# Fitting a nanobody to MAD1

How does a binder grip a surface that mixes oily side chains with polar backbone? This site on the spindle assembly checkpoint component MAD1, from Vairimorpha, poses that problem across strands, helices and loops. Burying hydrophobic groups is generally favorable, but polar groups that lose their water need new hydrogen-bond partners.

Target sequence, possibly one domain of the protein: MTSPLASITTDFENLKEYFIKYKKYITGILGYKIDLKDDKIILSSLYSFDSEDLLIFNINKENLELVNNSFASQFNNEIQIYLIKGGSVPAFLSAVTLNLFNQKTFT

Starting nanobody (VHH): QVQLVESGGGLVQAGGSLRLSCAASGSISDINTIGWYRQAPGKQREVVATSIRNFLAWYADSVKGRFTISRDNDKNTVDLQMNNLKPEDTADYYCRASKLERGSGILEYWGQGTQVTVSS

Predicted starting complex, target first:
């Protein structure tokens, strides 16, 4: 018979392993490492050249707002086409991924 | 089909406030975006604020901190609260909605517009 403390410790370790695997696979599949810090969602592309090349969304009363930092400002065309006009965050993020991939691979 | 009707425009002194309302009717399920554009005389129409699936809000830099977009699901309205108005905000304000339609892509719907005039 396991003690309550031993059961809680095992559940915690199982949860940690799950989150580690979850983050790894989601990052690899979607191409973004995603961190949640304070009122911000911070995305780092696998194809960015610089650790400061971040897409940042502020959380304001359950709505997101894209921070127009220097990195995001490089994608004004993609913002207009896919985010504002197209109304799709996933399409915008995919367009950024393609842009960065093309910069690394084909230029 | 989506029908959009704007209201709330008018004349206001600089530093004042107005609240625009856009009432949506018709086939309003699956609205992808709904928001506000404006066009000043002699200028191109520009996005002011838009709500993307009630999930992300986007604001033009010129209005950030002064304008707030909000959605009222009970009334099927999208409001634009405009504070600290400036003469540069003078324009016709248009409500825009979009839907994603299989085979057709992005369908856009526009209201007739409401005039906002900010006197100095």
């Amino acid at each position: 018979m396991t003690s309550p403390l031993a059961s809680i410790t095992t559940d915690f370790e199982n949860l940690k392993e799950y989150f580690i695997k979850y983050k790894k696979y989601i990052t690899g599949i979607l191409g973004y490492k995603i961190d949640l810090k304070d009122d911000k969602i911070i995305l780092s592309s696998l194809y960015s050249f610089d650790s400061e090349d971040l897409l940042i969304f502020n959380i304001n009363k359950e709505n997101l707002e894209l921070v127009n930092n220097s990195f995001a400002s490089q994608f004004n065309n993609e913002i207009q086409i896919y985010l504002i006009k197209g109304g799709s965050v996933p399409a915008f993020l995919s367009a950024v991924t393609l842009n960065l991939f093309n910069q690394k691979t084909f230029t | 089909q989506v029908q959009l009707v704007e209201s709330g425009g008018g004349l206001v002194q600089a530093g004042g406030s107005l609240r625009l309302s856009c009432a949506a009717s018709g086939s309003i399920s699956d609205i992808n975006t709904i928001g506000w554009y404006r066009q000043a005389p002699g200028k191109q129409r520009e996005v002011v604020a838009t709500s993307i699936r009630n999930f992300l809000a986007w604001y033009a830099d010129s209005v950030k901190g002064r304008f707030t977009i909000s959605r009222d699901n009970d009334k099927n309205t999208v409001d634009l609260q405009m504070n600290n108005l400036k003469p540069e905000d003078t324009a016709d304000y248009y409500c825009r909605a979009s839907k994603l339609e299989r085979g057709s892509g992005i369908l856009e719907y526009w209201g007739q517009g409401t005039q906002v005039t900010v006197s100095s």

Numbering is sequential along each chain, with no antibody scheme applied. All structures and binding changes here are computational predictions rather than observations.

At the start, the binder's CDR2 forms backbone hydrogen bonds with target L64 and lies against hydrophobic residues including target I79, L83 and I84. CDR1 and CDR3 meet the target's K85 to G87 stretch. Each trial modifies the best design so far, called the current lead, and is compared with it.

## Trial 1: A57->L

What happens when this CDR2 alanine grows into leucine?

Prediction: The modelled interaction gets stronger. Binder L57 keeps alanine's backbone hydrogen bond to target L64 and adds packing against target N63. The longer side chain probably covers surface that a methyl group cannot reach. This variant becomes the current lead.

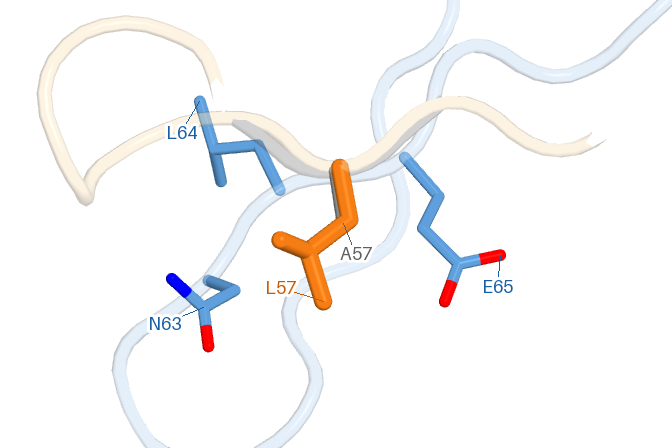
A57->L beside target N63, L64 and E65, with the old side chain gray, the new one orange and target residues blue. In every panel, a dashed line is a polar contact in that particular model; only those that persist from model to model count as bonds in the text.

## Trial 2: T33->A/I106->L

How does a smaller CDR1 residue combine with a differently branched one in CDR3?

Prediction: Together they strengthen the modelled interaction, and both are carried forward. Threonine rested against target G87, whereas alanine only grazes I84 and G87. Leucine settles onto target G86, which isoleucine only brushes in the preceding lead. Binder S98 gains a hydrogen bond to the target K85 backbone, while binder N32 loses its bond to G87 and binder L56 loses contact with L83. The fit around these glycines may improve, but neither substitution can be credited alone.

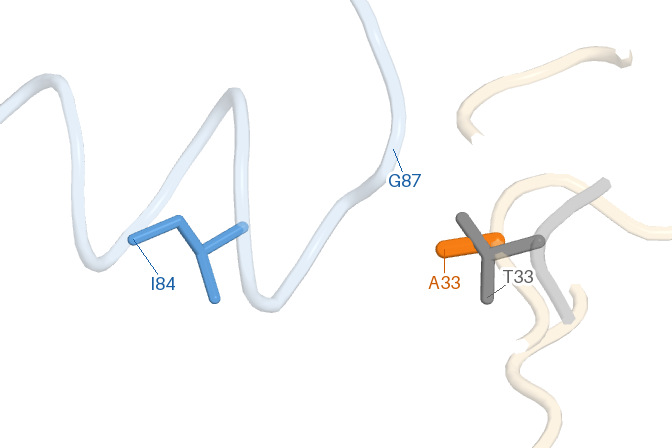
T33->A with target I84 and G87.

## Trial 3: I52->L/S98->F

What follows from leucine in CDR2 and an aromatic ring in CDR3?

Prediction: The modelled interaction becomes much weaker, and no reliable binding arrangement emerges. In the current lead, binder I52 sits against target L83 and G87, and binder S98 bonds to the K85 backbone. Altered branching or the missing hydroxyl could be responsible. Neither substitution is kept.

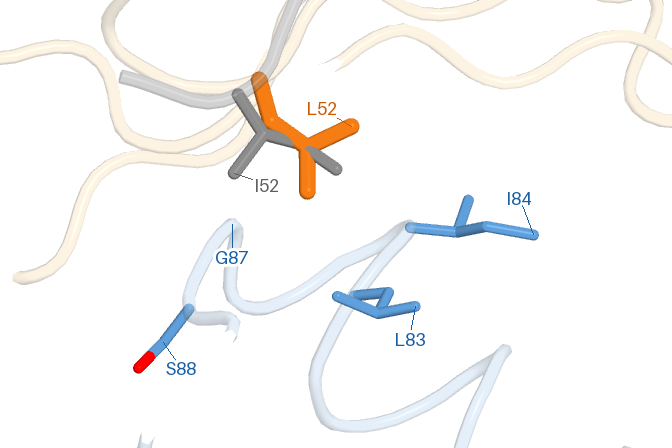
I52->L near target L83, I84, G87 and S88.

## Trial 4: I52->K/Y59->F

How does CDR2 respond to gaining a charge and losing a hydroxyl?

Prediction: A large weakening of the modelled interaction rules out the pair, and the binder's placement is uncertain. Lysine puts a charge where isoleucine meets target L83 and G87, which could be costly. Binder Y59 has only slight contact with target E65 in the current lead, but its share of the loss is unknown.

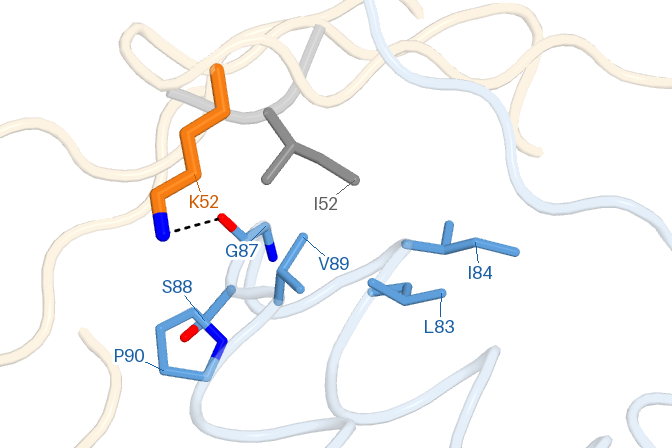
I52->K among target L83, I84, G87 and V89.

## Trial 5: L107->V

Does shortening this CDR3 side chain matter?

Prediction: The modelled interaction is essentially unchanged. Neither leucine nor valine makes lasting contact with the target, which probably explains the indifference. The current lead keeps leucine.

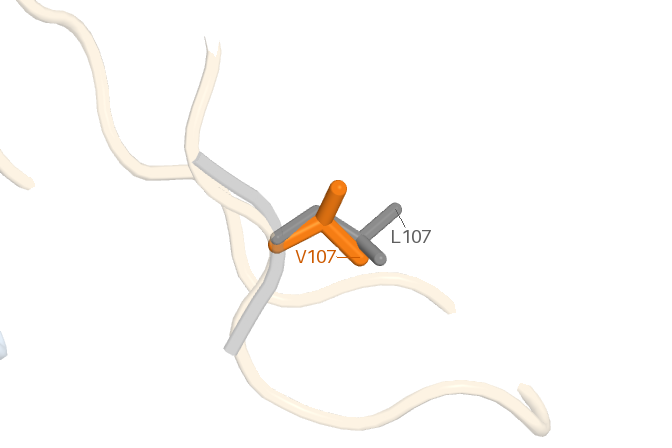
L107->V, with no target residue close enough to be drawn.

## Trial 6: I52->M

What does a flexible, unbranched side chain do at this CDR2 position?

Prediction: It leaves the modelled interaction far weaker. Methionine still meets target L83 and G87, as isoleucine does. Binder F55 loses its packing against target L64, while binder L56 regains L83. These modest changes do not explain so large a loss, though isoleucine's compact, branched shape may help hold the loop in place. Isoleucine stays.

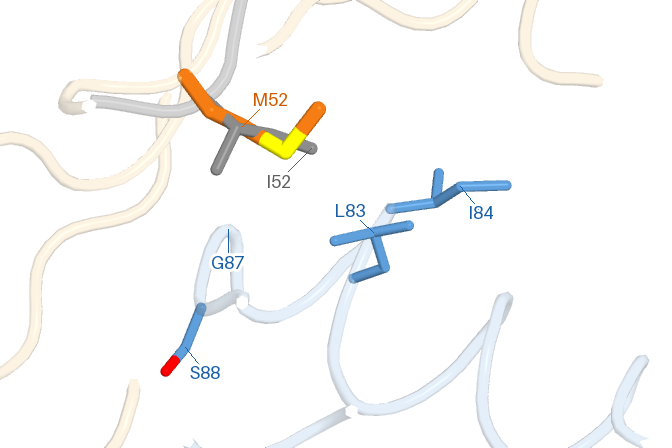
I52->M with target L83, I84, G87 and S88.

## Trial 7: S98->D

What is the effect of an acidic residue here in CDR3?

Prediction: The modelled interaction weakens sharply, so serine is retained. Aspartate loses the hydrogen bond to the target K85 backbone and hardly reaches that lysine. Binder R96 also loses its packing against K85, although binder N32 regains its bond to G87 and binder L56 its contact with L83. Serine may be donating to a backbone carbonyl, something a charged carboxylate cannot do.

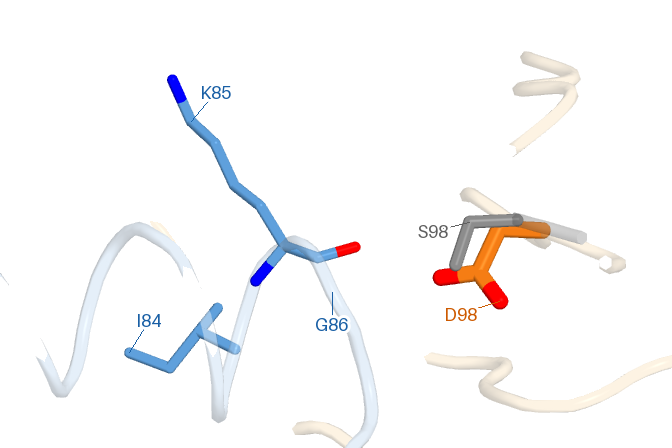
S98->D beside target I84, K85 and G86.

## Trial 8: A33->S

What does adding a hydroxyl to this CDR1 residue change?

Prediction: The strength of the modelled interaction stays about level. Alanine's light contact with target I84 and G87 gives way to a hydrogen bond with the I84 backbone, and binder T50 now leans on I84. The new bond may only repay the cost of taking the hydroxyl out of water. Alanine remains.

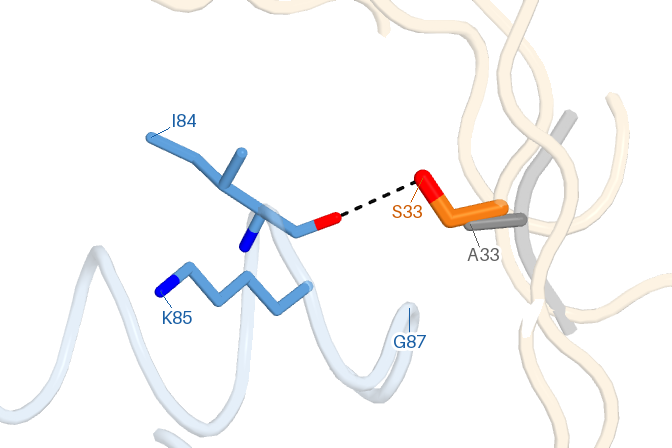
A33->S near target I84, K85 and G87.

## Trial 9: L56->Y

How does tyrosine fare in place of this CDR2 leucine?

Prediction: The modelled interaction is much weaker. Leucine contacts target F57 and L64. Tyrosine extends this to E65, L66, L83 and V89 and hydrogen-bonds to the L66 backbone, while binder N32 regains its bond to G87. However, binder S98 loses its bond to K85 and binder L106 leaves G86. The bulky ring may gain local contact at the expense of CDR3's fit, and it is not kept.

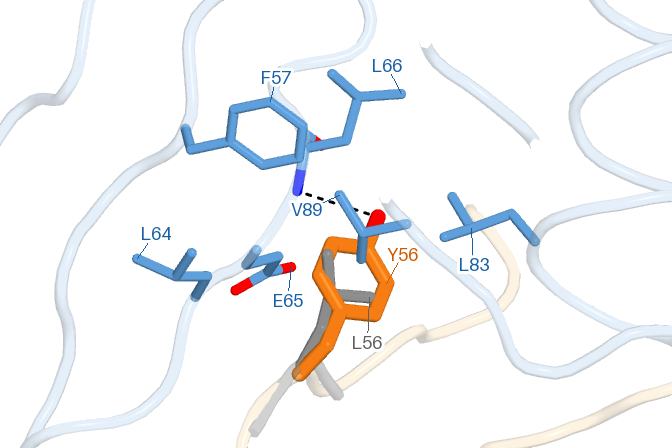
L56->Y among target F57, L64, E65, L66, L83 and V89.

## Trial 10: W58->L

What comes of exchanging CDR2's tryptophan for a smaller hydrophobic residue?

Prediction: The exchange weakens the modelled interaction. Tryptophan spans target I79 and I84, whereas leucine meets L83 instead. Binder L56 picks up E65 and L83 without making good the loss. The broad indole ring probably covers this helical surface better, and it stays.

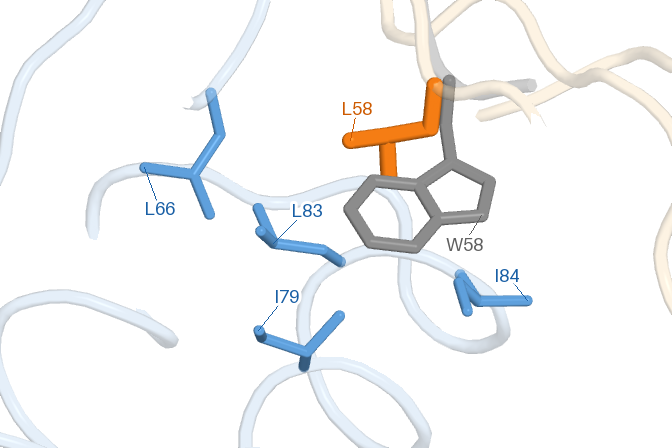
W58->L with target L66, I79, L83 and I84.

## Trial 11: N54->G

Does removing this CDR2 side chain make a difference?

Prediction: Little changes in the modelled interaction. Asparagine and glycine both just skim target N63, suggesting that the amide contributes little. The current lead retains asparagine.

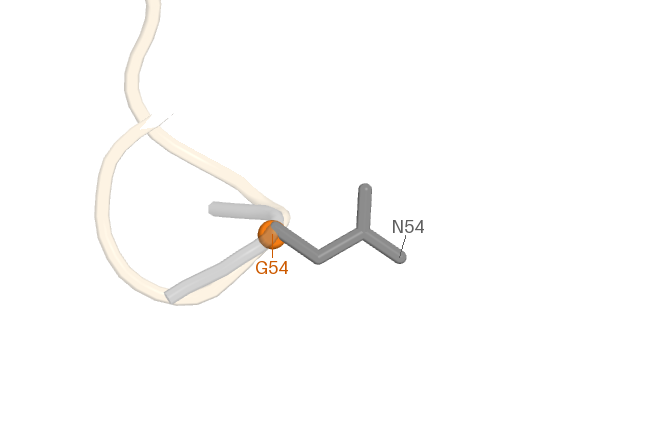
N54->G, with no target residue near enough to appear.

## Trial 12: L56->I

What happens when this CDR2 leucine becomes its isomer?

Prediction: The modelled interaction gets weaker. Isoleucine keeps target L64 but trades target F57 for V89. The two side chains are similarly hydrophobic, so shape is the likely cause: branching nearer the backbone seems to fit less well. Leucine stays.

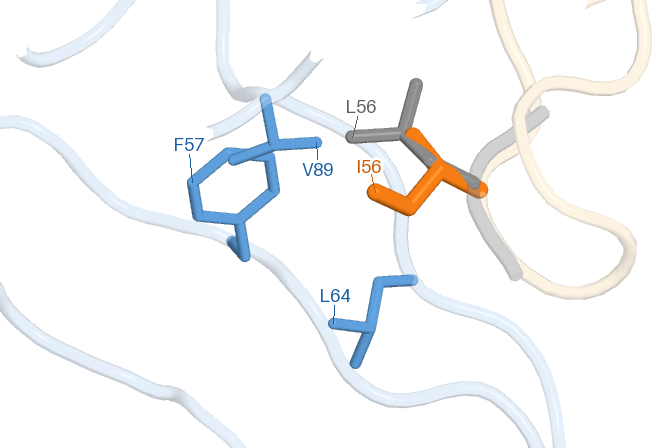
L56->I with target F57, L64 and V89.

## Trial 13: L56->I/L57->Q

How does that isoleucine behave with glutamine next to it?

Prediction: The pair also gives a weaker modelled interaction and is set aside. Binder I56 again exchanges target F57 for V89. Binder Q57 preserves leucine's packing against target N63 and its backbone bond to L64. Since L56->I alone causes a broadly similar loss, glutamine shows no clear effect of its own.

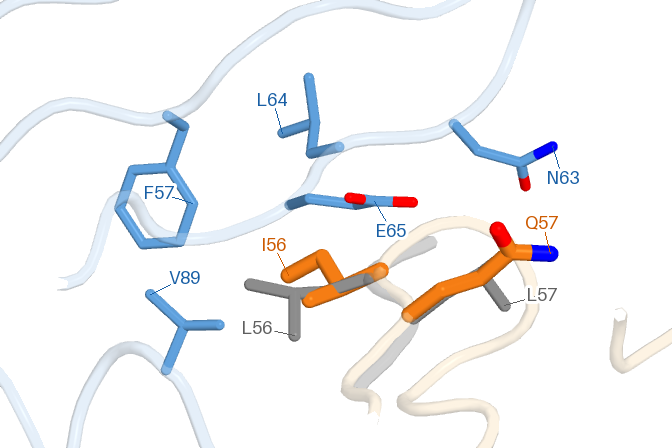
L56->I/L57->Q beside target F57, N63, L64, E65 and V89.

## Trial 14: L56->P/R96->K

What results from proline in CDR2 together with lysine in CDR3?

Prediction: The modelled interaction weakens greatly, with no dependable position for the binder. Proline may distort the segment where leucine meets target F57 and L64. Lysine keeps arginine's charge but may not reproduce its packing and backbone hydrogen bond at target K85. The effects cannot be separated, and both substitutions are dropped.

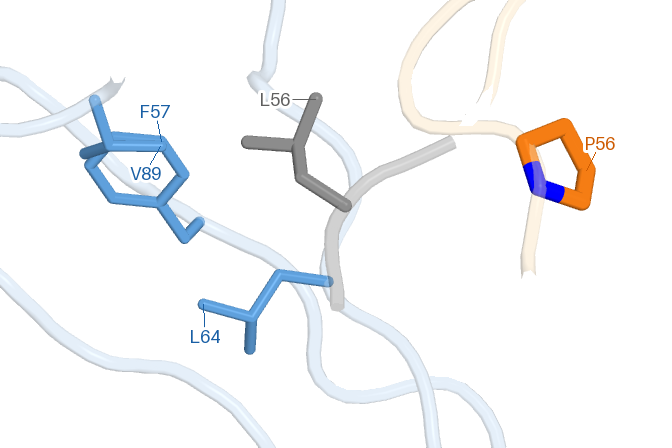
L56->P laid onto the earlier design's pose, with target F57, L64 and V89.

## Trial 15: I52->F/L106->Y

What do aromatic rings do at these CDR2 and CDR3 positions?

Prediction: They make the modelled interaction far weaker, and the complex cannot be placed with confidence. In the current lead, binder I52 lies against target L83 and G87, and binder L106 against G86. Either ring might crowd this close approach to the target backbone. Neither is carried forward.

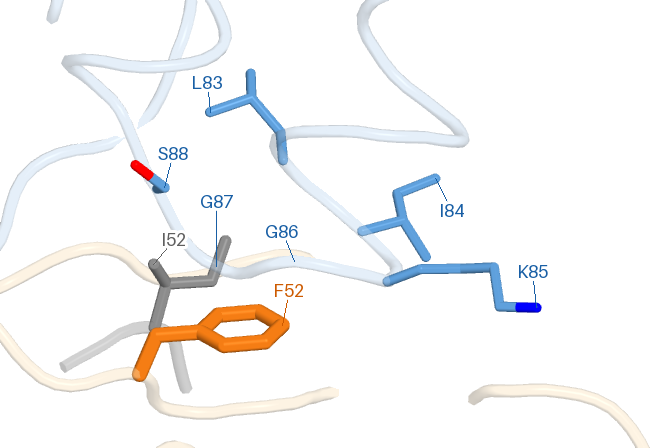
I52->F near target L83, I84, G86 and G87.

## Trial 16: L56->R/L57->P

How does CDR2 respond when arginine and proline replace its adjacent leucines?

Prediction: A much weaker modelled interaction results, and the binder shifts. Binder R56 gives up leucine's packing on target F57 and L64, forming a salt bridge with E65 and a backbone bond with L64. Binder P57 has no persistent target contact. Binder N54 now bonds to L64, binder F55 trades that bond for contact with target F57 and E65, and binder I52 leaves L83. Proline's missing backbone NH may disrupt the strand pairing, though arginine could also contribute. Both leucines stay.

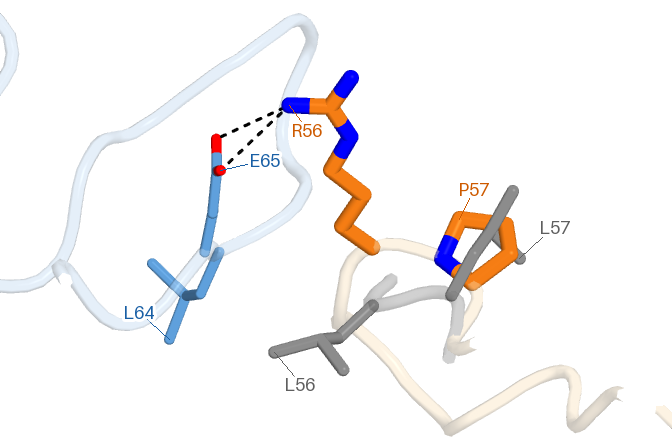
L56->R/L57->P with target L64 and E65, the old binder laid onto the new pose.

## Trial 17: R53->A

What happens when this CDR2 arginine is cut back to alanine?

Prediction: The modelled interaction gets stronger, and the variant becomes the current lead. Both residues only graze target G87, but binder L56 gains contact with E65 and L83. Removing a long, charged side chain may let the loop settle. The same gains accompany the weaker W58->L variant, however, so contacts alone do not settle the cause.

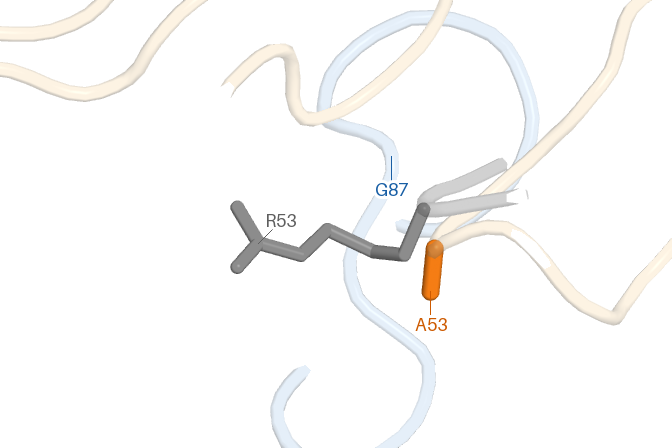
R53->A beside target G87.

## What this target wants from a binder

The best design carries T33->A/R53->A/A57->L/I106->L. Its modelled interaction is far stronger than the starting nanobody's, and its interface is predicted with confidence.

Final sequence: QVQLVESGGGLVQAGGSLRLSCAASGSISDINAIGWYRQAPGKQREVVATSIANFLLWYADSVKGRFTISRDNDKNTVDLQMNNLKPEDTADYYCRASKLERGSGLLEYWGQGTQVTVSS

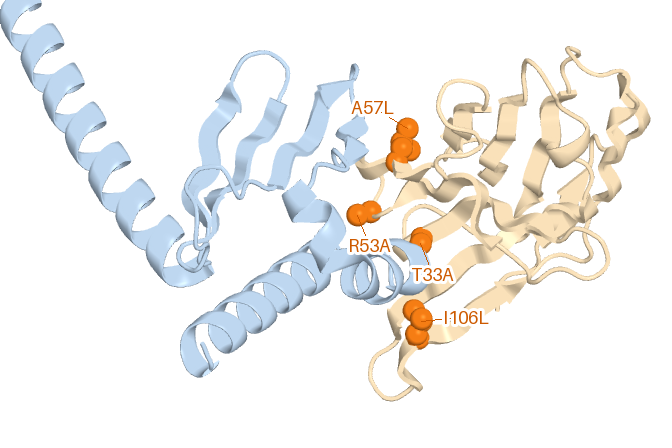
The final complex, with the target pale blue, the binder pale orange and side chains that differ from the start as orange spheres.

The predictions favor a closely fitted, hydrophobic CDR2: isoleucine at binder position 52 against target L83 and G87, leucine at 56 against target F57 and L64, and tryptophan at 58 across target I79 and I84. Binder F55 and L57 hydrogen-bond to the target L64 backbone, with leucine preferred to alanine at 57 and alanine to arginine at 53.

In CDR3, they favor a small hydroxyl at binder position 98 for the target K85 backbone. Binder R96 also engages K85 and binder L106 covers G86, though neither is tested alone. Binder positions 33, 54 and 107 tolerate the smaller or small residues tried there.

The predictions argue against methionine at binder position 52, tyrosine or isoleucine at 56, leucine at 58 and aspartate at 98. Proline at 56 or 57 and other replacements at 52 also look risky, on the evidence of paired substitutions. Extra contacts or a new salt bridge do not ensure stronger predicted binding when the rest of the interface loses its fit.